Side-chain swaps in a minibinder against Cellvibrio PasA

The binder covers a mostly helical surface of PasA, a protein from Cellvibrio. Residues from both ends of the target chain meet there, mixing hydrophobic side chains with polar and charged ones, and a stretch from mid-chain completes the site. All structures and binding effects described here are computed predictions, not laboratory measurements.

Target sequence: MRSHLSLVNQKVSFASATLSLLENATEIGGGNSSLVQKALCESVLLHLYTAFHFYLRELADNNGIKNPAAIDSLPALVAGLNQLGKSPSEVVELQDLVAYQRGWLNSFLMQYERIFKSPAKKVEKKSFGTENFIELIDLTEQQEELLDMALNISSLQHWLNEFKSLVLRQRETGAEY

Starting binder, 63 residues: QKLIFTEAEVDRMTYPEALAALHAVEAAPPGALTPRQRRHQLRLLKRQLRRETRKQNEELENA

Computed backbone of the complex, before any changes:
């Protein structure tokens, strides 16, 4: 049976392999469609999130949570650990990384969440106050455009490297029981 | 509920097996193990966990 630790490694490998495909497609030239490049970006993001997801379960395993397979989020992990009276430094660090809005983990998780966002329903523009609606819609579109630009090969490579470093460092600290 | 393992048994454990054994020793009620037995079992299991973790980390670093 594969451990959660082994699944983390597998999903990092999937993310790395997919990122290599994306890098090769971009370097060979503009022959690849924008659709293919976006699909590969999203695929890397999904694999890396899956690695993070199993890492939460690895931490649950290490700290004696009875049903690690039920851990689907950092808050769920924290809640489970609180029931055991535990506050491991590894999990506190994850909470701090997520809370830092300019940090890599916050940015990575935010981009993952954007995959599942429903499109905003637009309000019809023909009524009184249309100028205000246009300005509000413009700001929202500017924000979405900036977020789209932030999901790129450079960011994905950075998040992959940071995640690998985090896991390697935290696993070494945990092994010192 | 097995709490006492030989060194050879521990050396053959996978990471999940060693972790489950470690938690079982840590949770053992008073009298289930002498203090000497407990220290020895914890030492063996922690050593095995470090060994298995390092093997997996070599894989991760190369991913």
């Amino acid at each position: 049976m594969r451990s959660h630790l082994s699944l983390v490694n597998q999903k990092v490998s999937f993310a790395s392999a997919t990122l290599s495909l994306l890098e090769n497609a971009t370097e060979i030239g503009g022959g690849n469609s924008s659709l293919v490049q976006k699909a590969l970006c999203e695929s890397v993001l999904l694999h890396l999130y899956t690695a993070f997801h199993f890492y939460l379960r690895e931490l649950a395993d290490n700290n004696g949570i009875k049903n690690p397979a039920a851990i689907d989020s950092l808050p769920a992990l924290v809640a489970g650990l609180n029931q055991l009276g535990k506050s491991p430094s590894e999990v506190v660090e994850l909470q701090d990384l997520v809370a830092y809005q300019r940090g890599w983990l916050n940015s990575f998780l935010m981009q993952y969440e954007r995959i599942f966002k429903s499109p905003a329903k637009k309000v019809e523009k023909k009524s009184f106050g249309t100028e205000n609606f246009i300005e509000l819609i413009d700001l929202t579109e500017q924000q979405e455009e900036l977020l789209d630009m932030a999901l790129n090969i450079s960011s994905l490579q950075h998040w992959l490297n940071e995640f690998k470093s985090l896991v390697l460092r935290q696993r070494e600290t945990g092994a010192e029981y | 509920q097995k709490l006492i393992f030989t060194e050879a048994e521990v050396d053959r454990m996978t990471y999940p097996e060693a972790l489950a054994a470690l938690h079982a020793v840590e949770a053992a009620p008073p009298g289930a193990l002498t203090p000497r037995q407990r220290r020895h079992q914890l030492r063996l299991l922690k050593r095995q966990l470090r060994r298995e973790t390092r093997k997996q980390n070599e894989e991760l670093e190369n991913a």

The binder makes contact through its second helix, its third helix and its tail. Each step swaps binder residues in the current lead, the best design so far. Residues belong to the binder unless identified as the target's.

Step 1. Benchmarked against the starting design, the L49F and L60M variant ranks about equally for predicted binding. In helix 3, L60 rests against target N9, V12, V167 and L168, a largely hydrophobic patch. Methionine, similarly greasy but more flexible, keeps these contacts and adds target K164. F49 reaches target A175, where leucine had no steady partner. The extra contacts bring no clear gain, and the lead stands.

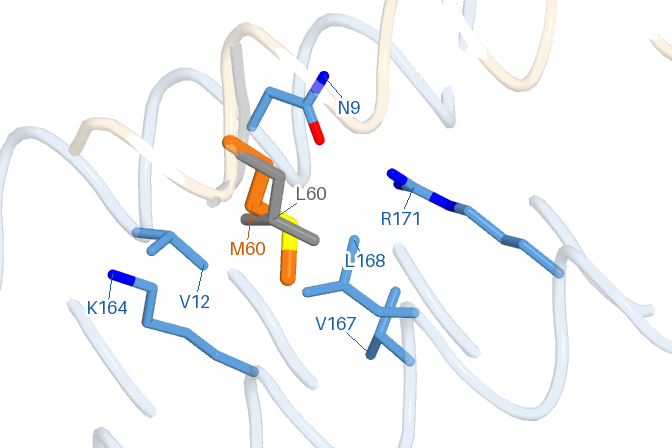
L60M beside target V12, K164, V167 and L168, with the old side chain gray, the new one orange and target residues blue. Throughout, dashed lines are the polar contacts of just the one model drawn; the discussion ignores those that don't recur across predictions.

Step 2. The model suggests that E59W with L60F lowers affinity. The variant cannot be placed reliably, so its contacts are unknown. E59, in helix 3, only grazes target N9, whereas L60 sits against the hydrophobic patch. Two neighboring aromatic rings may be too bulky here, and neither is kept.

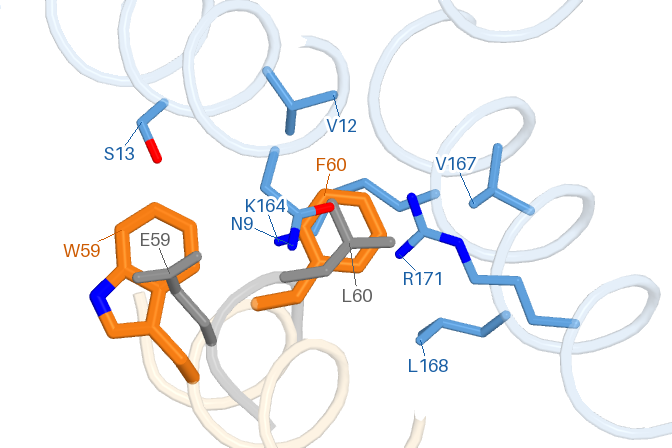
L60F and E59W with target N9, V12, V167 and L168.

Step 3. With Y15Q and T53D, predicted binding is about as strong as in the current lead. The pose, however, changes. Y15, in helix 2, touches target L5 and hydrogen-bonds to target N62, while Q15 bonds to target N161. T53, in helix 3, lies against target R171, while D53 bonds to target S16 and K164, forming a salt bridge with the lysine. This different arrangement is not adopted.

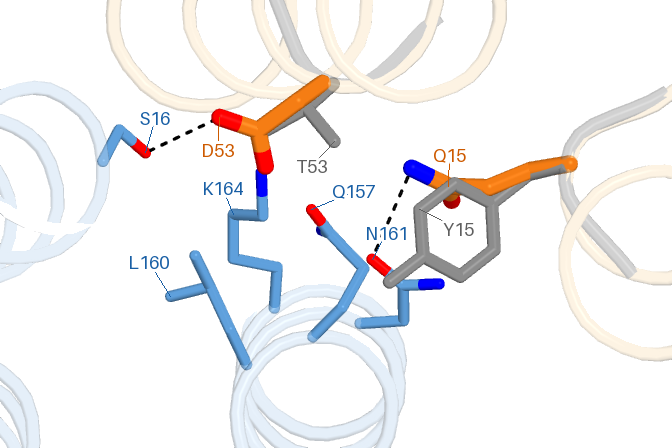
T53D and Y15Q near target S16, N161 and K164, with the old binder laid onto the new pose.

Step 4. Set against the current lead, the H40R and T53I variant ranks higher for predicted binding. Position 40, in helix 3, has no steady target contact before or after. Isoleucine meets target R171 as threonine did, but replaces a hydroxyl with hydrocarbon, which may suit the nonpolar stem of arginine. The credit cannot be divided, and both swaps carry forward.

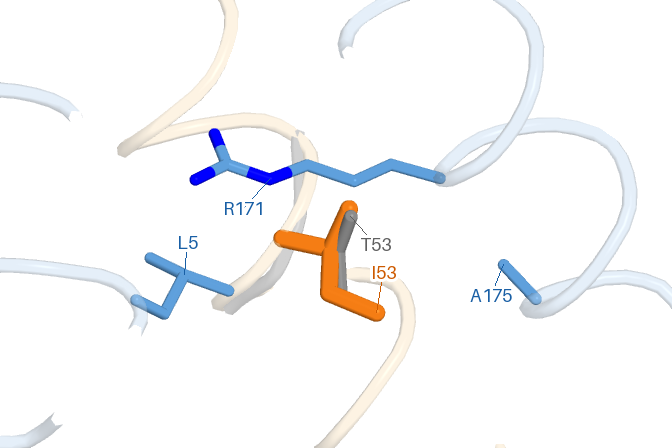
T53I with target L5, R171 and A175.

Step 5. The model suggests that R50W and A63Y leave affinity roughly where it was. In helix 3, W50 keeps arginine's contact with target A175 and adds target E172, but loses the hydrogen bond to the A175 backbone. At the tail, Y63 adds contacts with target N9 and K164, while K46 lets go of target Y177. Gains and losses may cancel, and the lead is unchanged.

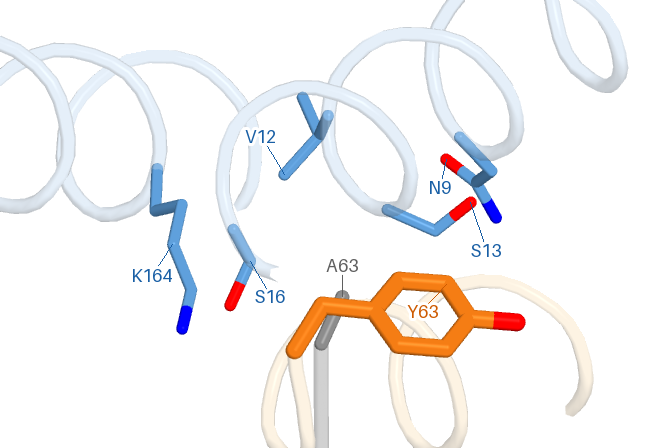
A63Y with target N9, S13, S16 and K164.

Step 6. In the L19M and R50Y variant, the modelled bond with the target is weaker than in the current lead. In helix 2, L19 leans on target D61, while methionine shifts to target N62. Y50 still touches target A175 but trades the backbone hydrogen bond for one to target E172. Either rearrangement could be costly, and both swaps are dropped.

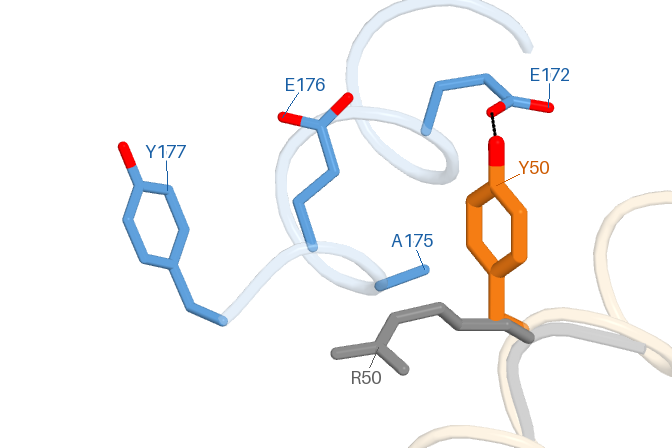
R50Y with target E172, A175 and Y177.

Step 7. Compared with the current lead, the L19V and R50Y variant ranks lower for predicted binding. The shorter valine only brushes target D61 and N62. Y50 touches target A175 with no hydrogen bond, and K46 loses its bond to the target Y177 backbone. Because steps 6 and 7 share R50Y, neither isolates the effect of position 19. The lead stays.

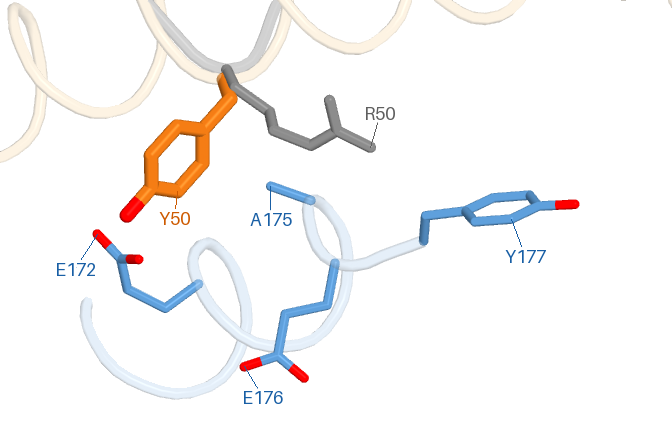
R50Y beside target E172, A175, E176 and Y177.

Step 8. The model suggests that L19F with Q56M reduces affinity. F19 still meets target D61. In helix 3, Q56 touches target L5 and bonds to target N9 through both backbone and side chain. Methionine spreads onto target S6 but keeps only the backbone bond. Hydrogen bonds from Y15, H23 and K46 also disappear, so the new side chains may unsettle the wider interface. Neither is retained.

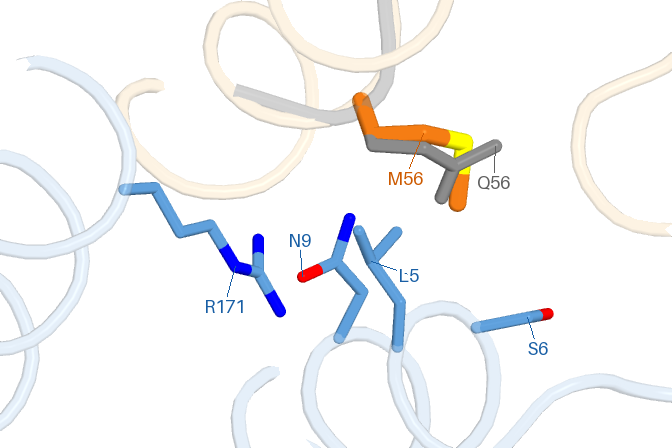
Q56M with target L5, S6 and N9.

Step 9. With H23F and I53F, predicted binding is far weaker than in the current lead. No trustworthy pose emerges. H23, in helix 2, touches target G64 and hydrogen-bonds to the target D61 backbone, a bond phenylalanine's ring cannot make. F53 also adds bulk where isoleucine meets target R171. Either could contribute, and the pair is discarded.

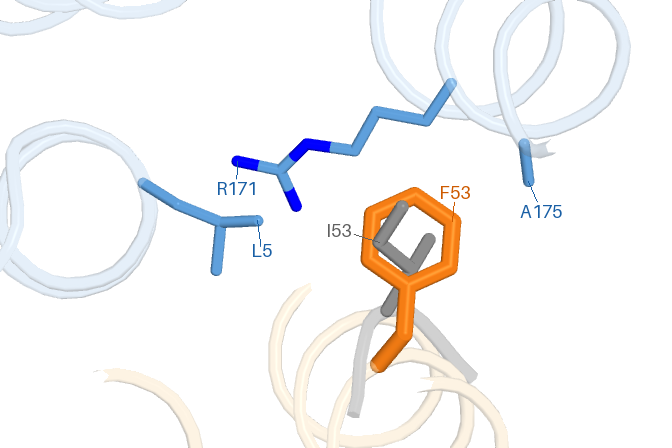
I53F with target L5, R171 and A175.

Step 10. Benchmarked against the current lead, the K46N and L60F variant ranks far lower for predicted binding. Its placement is uncertain. K46, in helix 3, touches target Y177 and bonds to its backbone, a reach asparagine may lack. F60 again accompanies an unresolved pose, hinting that a rigid ring fits the patch around target V12 poorly. The lead holds.

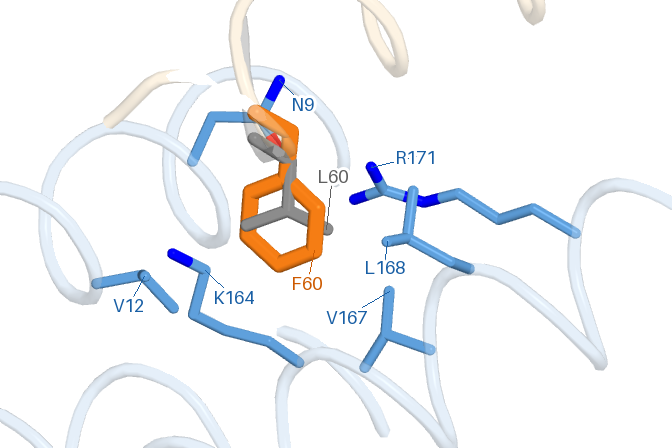
L60F with target N9, V12, V167 and L168.

Step 11. The model suggests that L19E with L60Q leaves affinity far lower than before. It finds no dependable pose. In the lead's arrangement, E19 would bring a negative charge beside target D61, and Q60 would put a polar amide against target V12, V167 and L168. Both are plausible penalties, and neither swap is kept.

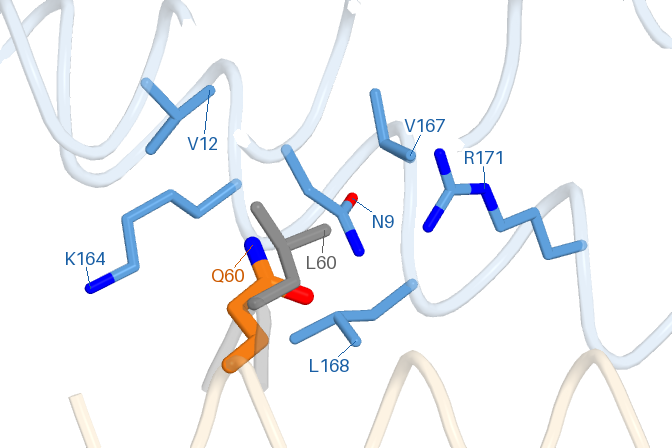
L60Q near target V12, V167 and L168, with the variant laid onto the earlier design's pose.

Step 12. In the L19I and E59R variant, the computed bond with the target is weaker. Isoleucine gives up leucine's contact with target D61 and only skims target N62, perhaps because it branches closer to the backbone. E59 hydrogen-bonds to target N9 in the current lead, whereas arginine makes only glancing contact. Both positions lose something, and the lead remains.

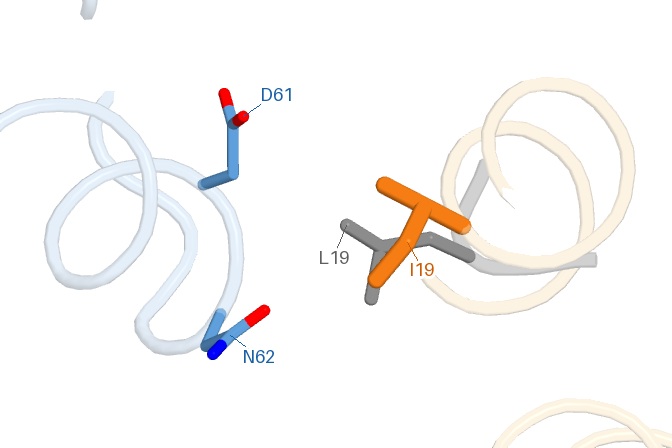
L19I with target D61 and N62.

Step 13. Set against the current lead, the E52W and Q56A variant ranks far higher for predicted binding. Position 52, in helix 3, has no steady target contact as either residue. A56 keeps the contact with target L5 and the backbone bond to target N9, giving up the side-chain bond. E59 now also rests against target N9, while K46 loses its bond to target Y177. Small, helix-favoring alanine may let the helix settle better, but the contacts do not explain so large a gain. Both swaps carry forward.

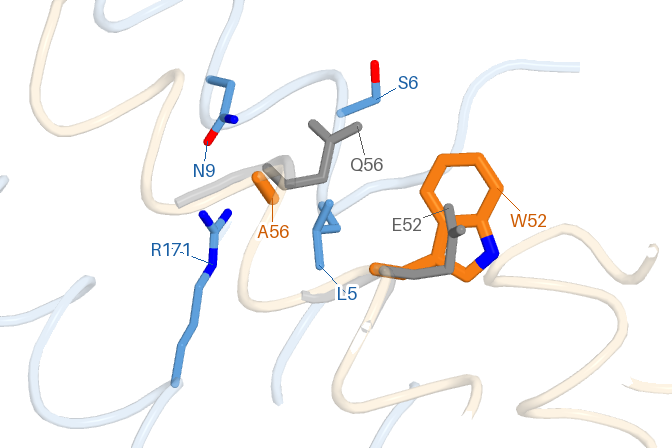
Q56A and E52W with target L5, S6, N9 and R171.

Step 14. The model suggests that Y15Q with N57Q raises affinity. Q15 stays against target L5 but lacks tyrosine's bond to target N62. In helix 3, Q57 keeps asparagine's contacts with target L168 and R171 and its bond to the L168 backbone, while shedding bonds to target R171 and E172. R50 gains a bond to the target Y177 backbone. With hydrogen bonds mostly lost, the contacts leave the gain unexplained. This variant becomes the current lead.

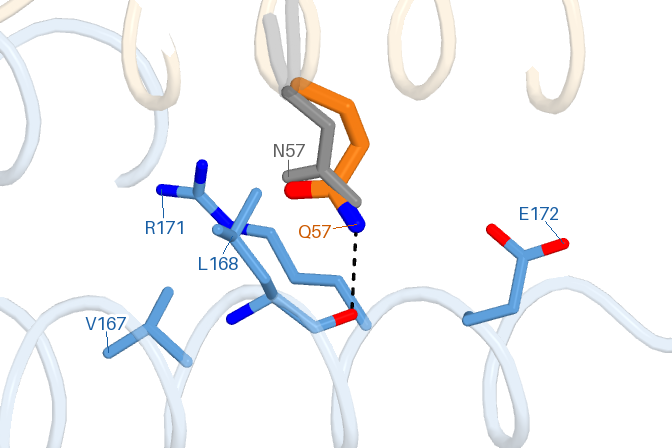
N57Q with target L168, R171 and E172.

Step 15. With I53F and E61Y, predicted binding is weaker than in the current lead. I53 by now sits between target L5 and A175. Phenylalanine leaves L5 and spreads across target R171, E172, A175 and Y177. Y61, late in helix 3, touches target L168 as glutamate did. Meanwhile, H23 loses target D61 and G64, and L60 loses target N9. The added bulk may shift the binder, and both swaps are dropped.

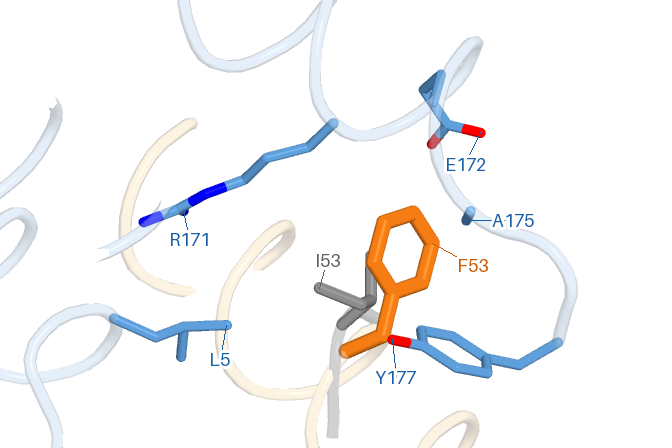
I53F with target L5, R171, E172, A175 and Y177.

Step 16. Compared with the current lead, the Q57N and E58K variant ranks about equally for predicted binding. Asparagine keeps the bond to the target L168 backbone and regains one to target R171. Position 58, in helix 3, has no steady target contact with either charge. Both amides seem acceptable at 57, hinting that Y15Q mattered in step 14, though it is never tested alone. The lead is retained.

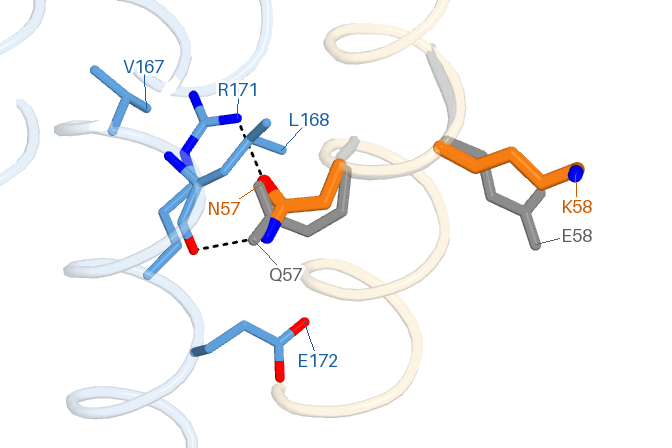
Q57N and E58K with target V167, L168, R171 and E172.

Step 17. The model suggests that A56N with Q57L lowers affinity sharply. N56 adds a side-chain hydrogen bond to target N9, but asparagine favors helices less than alanine does. L57 touches target L168, R171 and E172, yet cannot make the bond to the L168 backbone that both amides form. Either cost may outweigh the new contacts, and neither swap is kept.

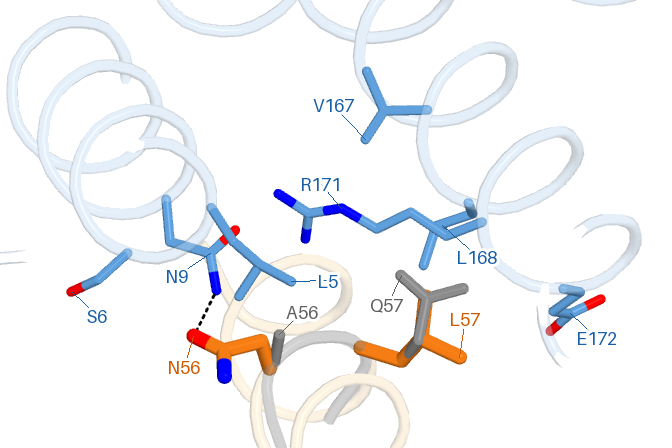
Q57L and A56N with target L5, N9, L168, R171 and E172.

Step 18. In the L49D and L60D variant, the modelled bond with the target is far weaker. No reliable pose is found. In the current lead, L49 lies against target Y177 and L60 covers the hydrophobic patch. Aspartate is short and charged, so burying it at either site is probably costly. The lead stands.

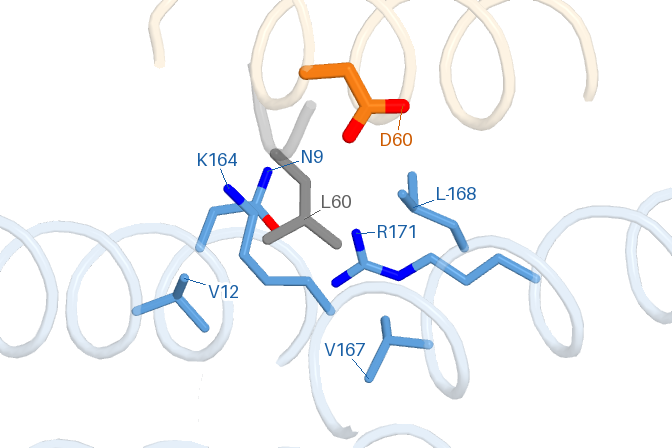
L60D near target V12, V167 and L168, with the variant laid onto the earlier design's pose.

Step 19. Benchmarked against the current lead, the H23Y and K46Y variant ranks far lower for predicted binding. Its pose is unresolved. Tyrosine may be too long to reproduce H23's bond to the target D61 backbone, and Y46 replaces the flexible lysine beside target Y177 with a stiff ring. Their effects cannot be separated, and both are discarded.

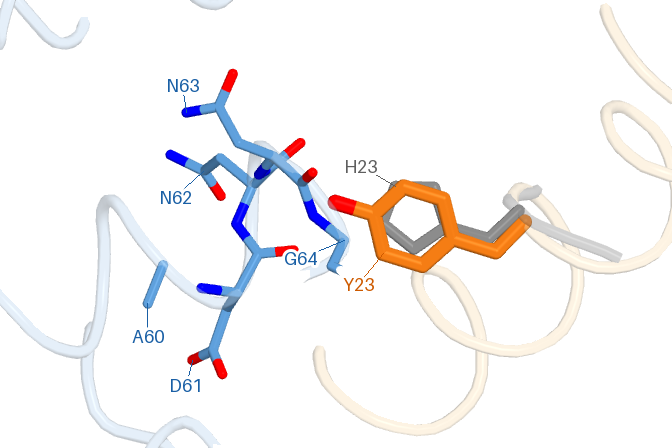
H23Y near target D61, N62 and G64, with the variant laid onto the earlier design's pose.

The best design is the lead from step 14, carrying Y15Q, H40R, E52W, T53I, Q56A and N57Q. Its predicted binding is far better than the starting design's, and its interface is modelled with confidence.

Final binder: QKLIFTEAEVDRMTQPEALAALHAVEAAPPGALTPRQRRRQLRLLKRQLRRWIRKAQEELENA

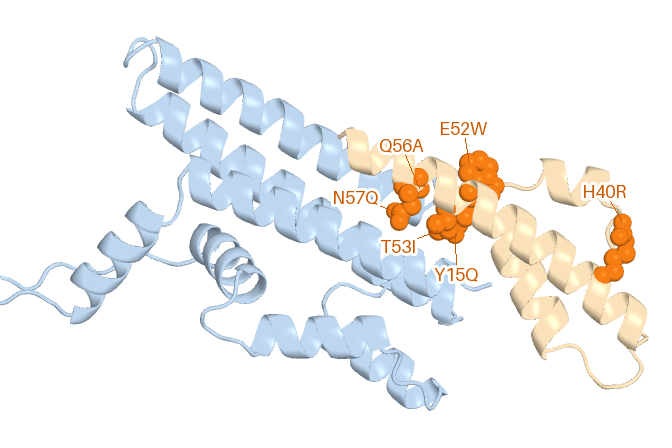
The final complex, with the target pale blue, the binder pale orange and side chains that differ from the start as orange spheres.

What this target wants must be inferred from paired swaps. Along helix 3, the predictions favor leucine, or possibly methionine, at 60 against target V12, V167 and L168. They favor isoleucine at 53 and a small alanine at 56 beside target L5, and an amide at 57 that bonds to the target L168 backbone. The best design also keeps E59 bonded to target N9, with K46, L49 and R50 around target Y177. Its R40 and W52 arrive with predicted gains but no steady target contact.

On helix 2, the predictions favor glutamine at 15 beside target L5, and keeping L19 and H23 against target D61. They disfavor phenylalanine or polar side chains at 60, phenylalanine at 53, and larger aromatic rings at 23. Extra contacts alone are a poor guide, since several variants add them without improving predicted binding.